Interviewer: A proline, lacking the backbone NH that strands normally pair through, sits in a late strand of our target, a DUF2911 domain-containing protein from Flavobacteriaceae.

The target sequence is: MKNLNTTGIILILLMGLMVKQEIKAQSFNDPDNNPHDIVYYRPSEQTRPQIKVVYGRPAAHDNEVFGTQIPFGQIWKTGSNESTEIKFYCDVMFGNKFVKAGTYSLYTIPNKDYWIVILNGKTDTYGAHFYDPKYNVATIEVPAVKGQKMENFSIGFHSKSYGTQMVLAWAETRVRIPLYTEERLISKI

The starting minibinder is: MIDDEERRRLREELGEMREKLFKEFMENIESNDDMSDEEYEEFYDKYFRIMIMEYRLYRAIEQ

Predicted starting complex, target first:
Amino acid sequence: MKNLNTTGIILILLMGLMVKQEIKAQSFNDPDNNPHDIVYYRPSEQTRPQIKVVYGRPAAHDNEVFGTQIPFGQIWKTGSNESTEIKFYCDVMFGNKFVKAGTYSLYTIPNKDYWIVILNGKTDTYGAHFYDPKYNVATIEVPAVKGQKMENFSIGFHSKSYGTQMVLAWAETRVRIPLYTEERLISKI
Amino acid sequence: MIDDEERRRLREELGEMREKLFKEFMENIESNDDMSDEEYEEFYDKYFRIMIMEYRLYRAIEQ
Repeated sequence: MKNLNTTGIILILLMGLMVKQEIKAQSFNDPDNNPHDIVYYRPSEQTRPQIKVVYGRPAAHDNEVFGTQIPFGQIWKTGSNESTEIKFYCDVMFGNKFVKAGTYSLYTIPNKDYWIVILNGKTDTYGAHFYDPKYNVATIEVPAVKGQKMENFSIGFHSKSYGTQMVLAWAETRVRIPLYTEERLISKI
Repeated sequence: MIDDEERRRLREELGEMREKLFKEFMENIESNDDMSDEEYEEFYDKYFRIMIMEYRLYRAIEQ
């Protein structure tokens, strides 16, 4: 039973008004539908990063991804929204290609059994539509293999004695890119 | 003591070995639906060791 007096009704209305005073006066965008992430490679937890990747993480939504949503044989920005960026704080071997310290865009061309992985010197681009191969600094080919289902596109690092592997994972696809940093490569044969 | 010409030749030989290894591995992926983690890591271990040797020869020549 509702037995509110006039004072109680006024308090309830005032509380409702206070809740409705969430003002959207500032001009902010809504959050992106897909997360954006930053992942680092550090040789150990207490060292400065040697590699940083900034990328979007689209969801599979239980769909097949490569060969359907992302066609085989076509350039892909390797994430969602803005192009994926990778920064090397030191010189690296990117697969079998020498790459100087700097910031690059990361593009890929997925295929069924292998991916083409591309570092491009032109950064701060909107999607793959602005990909310009004139600015490629390294192009490598790596095997594509099956792995456990991964709902969101993920980039991570798997440490090795010689350096690290950068792993790209989405759905049941895995691609590994070997990386060997300059600080660990300086020795003469 | 090896010189730069010999380093270039060794690097070329290592490159050929690496390309052959890669081709063989790609053929195995196509025919093997259930490649084990051990098989995968064995390939990458051999592949990376060759690449590290190629890189070291490259750096020695550039200096």

Which proline is it?

Designer: P178. The two-helix binder has 63 residues, so any higher number belongs to the target. All structures and binding effects here are computed rather than measured, and may be mistaken.

Interviewer: The starting binder is our reference. What comes of F to N at position 22 and Y to Q at position 40?

Designer: The design scores level with the reference, which stays. Each helix trades an aromatic ring for an amide, but neither binder can be placed reliably on the target.

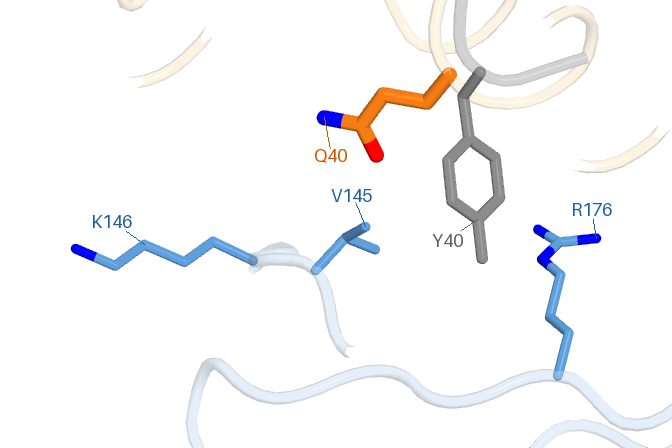
Y to Q at position 40, with the old side chain gray, the new one orange, and target V145, K146 and R176 blue. These views use one predicted model apiece and draw its polar contacts as dashes; the text follows the consensus of the predictions, so the two can differ.

Interviewer: And Y to K at position 55, with Y to F at position 58?

Designer: That scores below the reference. The second helix loses a ring and two hydroxyls and gains a charge, but there are no trustworthy contacts to explain the drop.

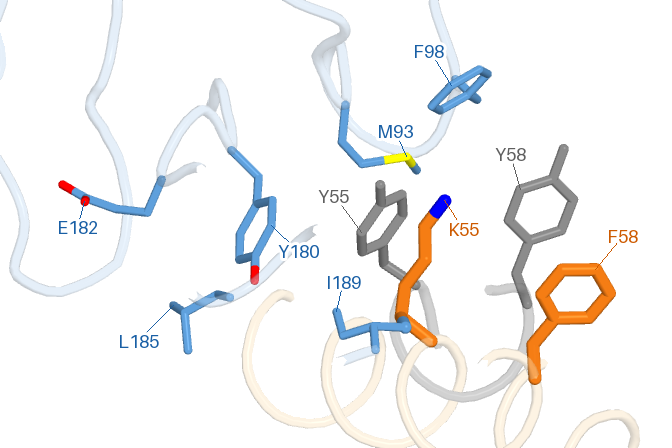
Y to K at position 55 and Y to F at position 58, with target M93, F98 and E182.

Interviewer: What about R to T at position 7 and E to H at position 30?

Designer: It roughly ties, so the reference stands. Replacing these charged residues in the first helix leaves the placement uncertain.

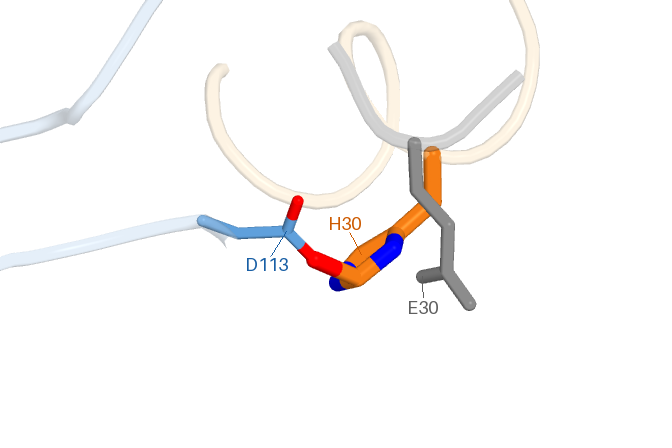
E to H at position 30, with target D113.

Interviewer: Take L to K at position 57 with Y to F at position 58.

Designer: This pair scores below the reference, still without a dependable pose. Both designs containing F58 fall, but each has another substitution, so the cause is unclear.

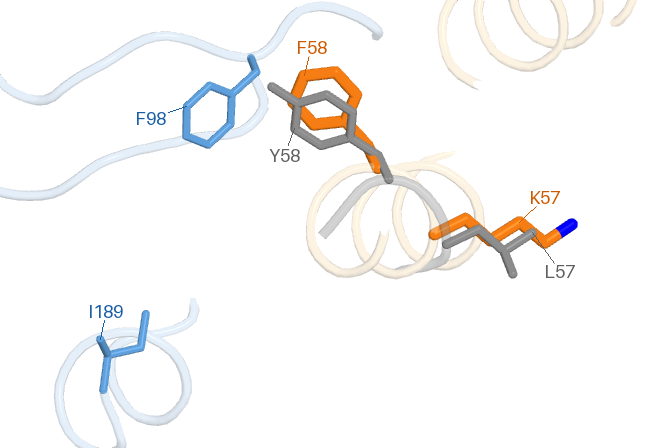
L to K at position 57 and Y to F at position 58, with target F98 and I189.

Interviewer: How do F to Q at position 48 and L to F at position 57 fare?

Designer: The design scores far above the reference and replaces it. A credible pose appears, with Q48 on the second helix lying against target Y162 and P178. It hydrogen-bonds to Q165 and the backbone of T164 and L179, while F57 makes no lasting contact. An amide can both donate and accept hydrogen bonds, which plausibly suits exposed backbone better than phenylalanine does, though neither substitution is seen alone.

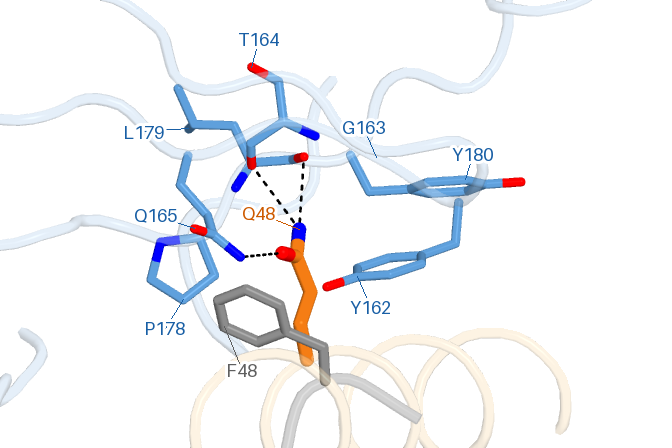
F to Q at position 48, with target Y162, T164, Q165, P178 and L179.

Interviewer: From there, F to M at position 22 and Y to L at position 40?

Designer: The result is about even, and neither is kept. M22 holds onto target P143 but gives up the ring's contacts with E141 and V142. L40 rests against V145 and R176 as the tyrosine does. Both positions seem to tolerate another hydrophobic side chain.

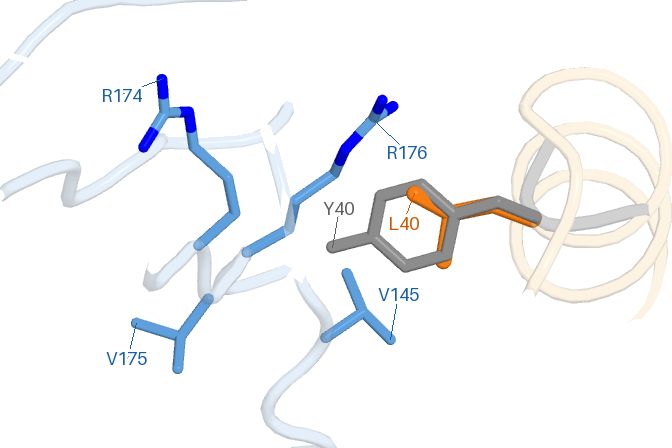
Y to L at position 40, with target V145 and R176.

Interviewer: What follows from Y to R at position 47 and Y to W at position 55?

Designer: It scores far below the reference, and the pose becomes unreliable. In the reference, Y47 only grazes target E141, while Y55 lies against M93, F98 and E182, hydrogen-bonding to the last. Tryptophan may be too bulky, or arginine's charge unwelcome.

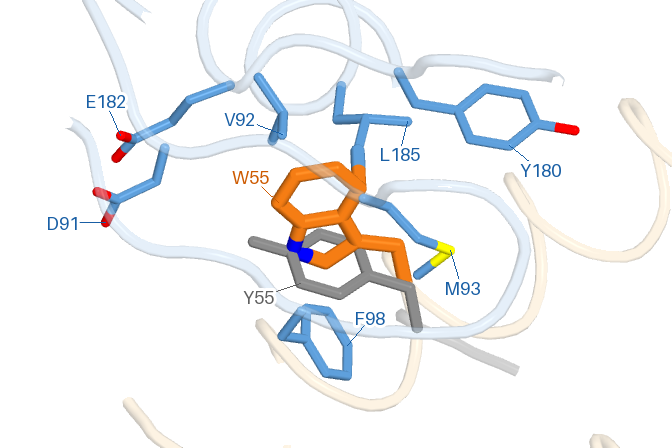
Y to W at position 55, with target M93, F98, Y180 and E182.

Interviewer: And M to V at position 26, with Q to K at position 48?

Designer: This also scores far below, with no convincing placement. The reference's M26 touches target D113, Y114 and P143, which a shorter valine might not reach. Lysine cannot accept hydrogen bonds, so it probably fails to reproduce the Q48 network. Either could contribute.

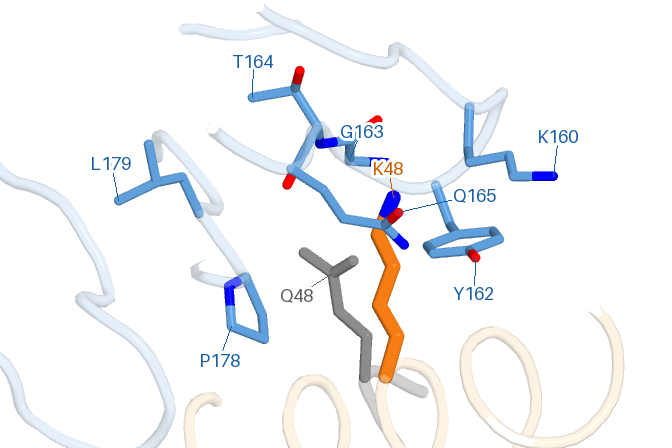
Q to K at position 48, laid onto the earlier pose, with target Y162, T164, Q165 and L179.

Interviewer: Consider M to Q at position 51 and Y to F at position 55.

Designer: Scoring above the reference, this design takes its place. M51 lies against target G95, N96 and P178, whereas Q51 hydrogen-bonds to the backbone of M93, G95 and P178. F55 gives up the hydroxyl's bond to E182 but additionally touches D91, V92, Y180 and T181. Backbone pairing and a better-seated ring may both help.

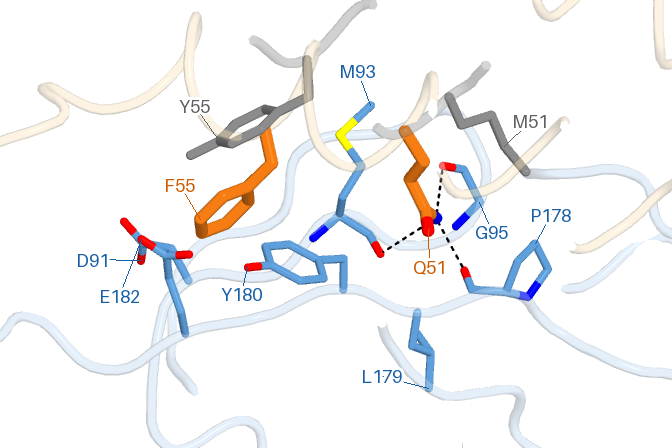
M to Q at position 51 and Y to F at position 55, with target M93, G95, P178 and Y180.

Interviewer: What of M to R at position 26 and E to D at position 30?

Designer: Together they score below the reference. R26 exchanges methionine's contact with target P143 for a salt bridge to E141, and D30 loses a glancing touch on D113. Binder F22 also leaves E141 and P143, and E19 loses its hydrogen bond to N96. The new charge pair apparently cannot repay those losses.

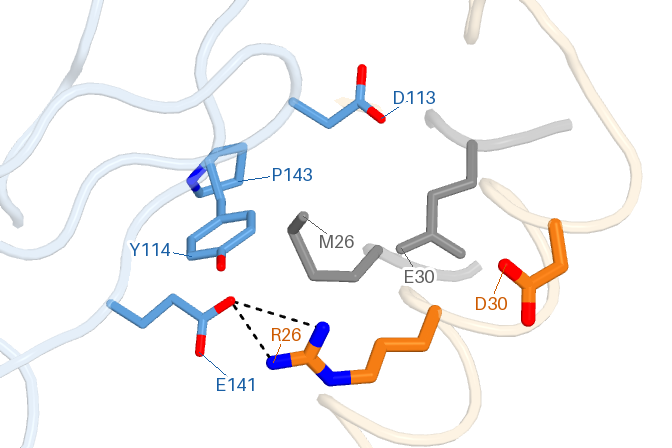
M to R at position 26 and E to D at position 30, with target D113, E141 and P143.

Interviewer: How about D to N at position 45 with F to M at position 55?

Designer: That design scores below the reference. N45 meets target Y162 just as aspartate does, and M55 keeps the ring's neighbours except T181. However, binder R56 loses its hydrogen bond to Y180 and its salt bridge to E182. A rigid ring may support this region better than flexible methionine.

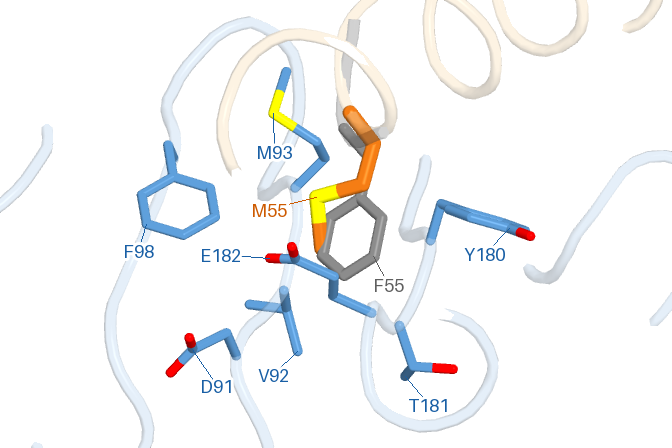
F to M at position 55, with target M93, Y180, T181 and E182.

Interviewer: And M to I at position 35, with E to Q at position 62?

Designer: It scores above the reference and is carried forward. Position 35, in the loop, has no stable target contact either way, and Q62 merely brushes K100. Elsewhere, binder R11 reaches F98, E30 reaches D113 and Y58 hydrogen-bonds to D91, while F55 leaves F98 and Y58 leaves M93. Binder R59 also escapes the like charge of R184. The substituted residues' own contacts explain little, so the benefit may be indirect.

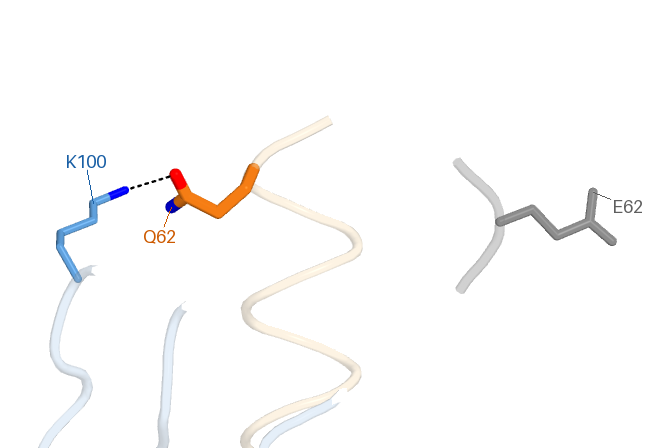
E to Q at position 62, with the old binder laid onto the new pose and target K100 shown.

Interviewer: What happens with Y to D at position 40 and Y to I at position 58?

Designer: The pair scores far below the reference. D40 forms a salt bridge with target R176 but lacks tyrosine's packing against it and V145. I58 still touches F98 but loses D91, hydrogen bond included. Once more, a salt bridge seems insufficient to offset lost contacts.

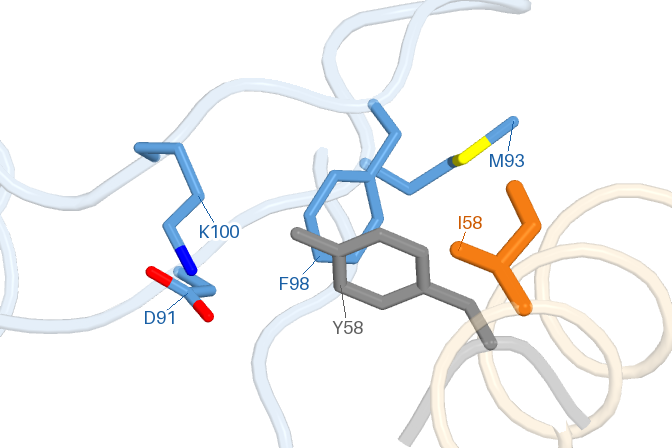
Y to I at position 58, with target D91, M93 and F98.

Interviewer: Take R to H at position 18 and Y to R at position 40.

Designer: Here too the design scores far below, and the pose shifts. H18 retains arginine's contact with target N96, but R40 finds no steady partner, perhaps repelled by R176. Binder F22 slides from E141 and P143 to G95 and N96.

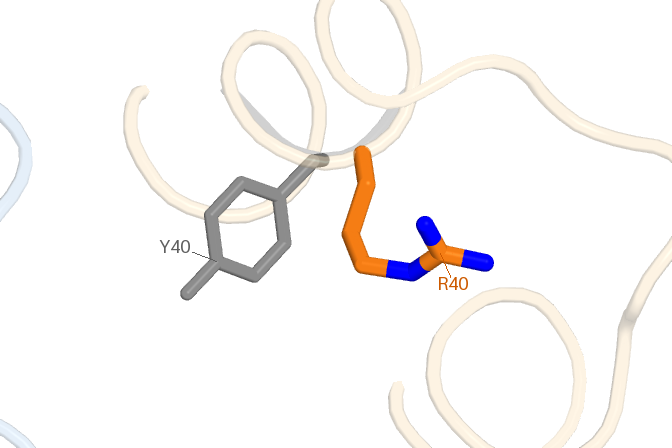
Y to R at position 40, with the old binder laid onto the new pose.

Interviewer: What about R to K at both positions 49 and 59?

Designer: It scores on a par with the reference, which stays. Position 49 has no regular partner with either residue. K59 swaps arginine's hydrogen bond to the target's E182 backbone for contact with F98 and a salt bridge to D91, while binder Y58 loses D91. The exchanges appear to cancel.

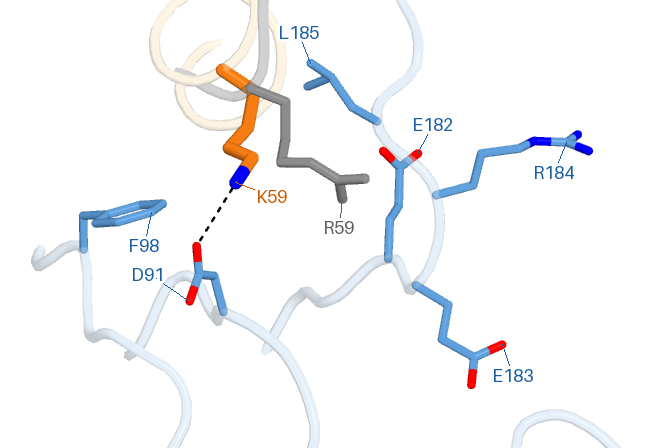
R to K at position 59, with target D91, F98 and E182.

Interviewer: Which design is best overall?

Designer: The one carrying I35, Q48, Q51, F55, F57 and Q62. It scores far above the start, with a confidently predicted interface.

Its sequence is: MIDDEERRRLREELGEMREKLFKEFMENIESNDDISDEEYEEFYDKYQRIQIMEFRFYRAIQQ

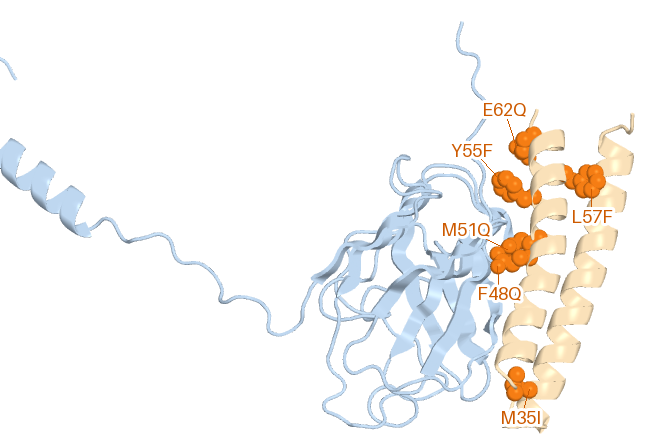
The whole final complex, with the target pale blue, the binder pale orange, and side chains differing from the start as orange spheres.

Interviewer: So what does this target want from a binder?

Designer: The predictions favor a helix presenting glutamines at positions 48 and 51 to the target backbone around P178, with binder Y44 and Y47 adding packing and further backbone bonds. They favor phenylalanine at 55 against M93 and Y180, tyrosine at 58 near D91, and tyrosine or leucine at 40 against V145 and R176. On the first helix, hydrophobic residues at 22, 25, 26 and 29 cover P143. Complementary charges flank this core, binder E41 pairing with K160 and R176, and R56 with E182.

Because the substitutions come in pairs, individual preferences remain inferences. Still, the predictions argue against charged residues at 26, 40, 47 and 48, against tryptophan or methionine at 55, and against giving up hydrophobic packing to gain a salt bridge.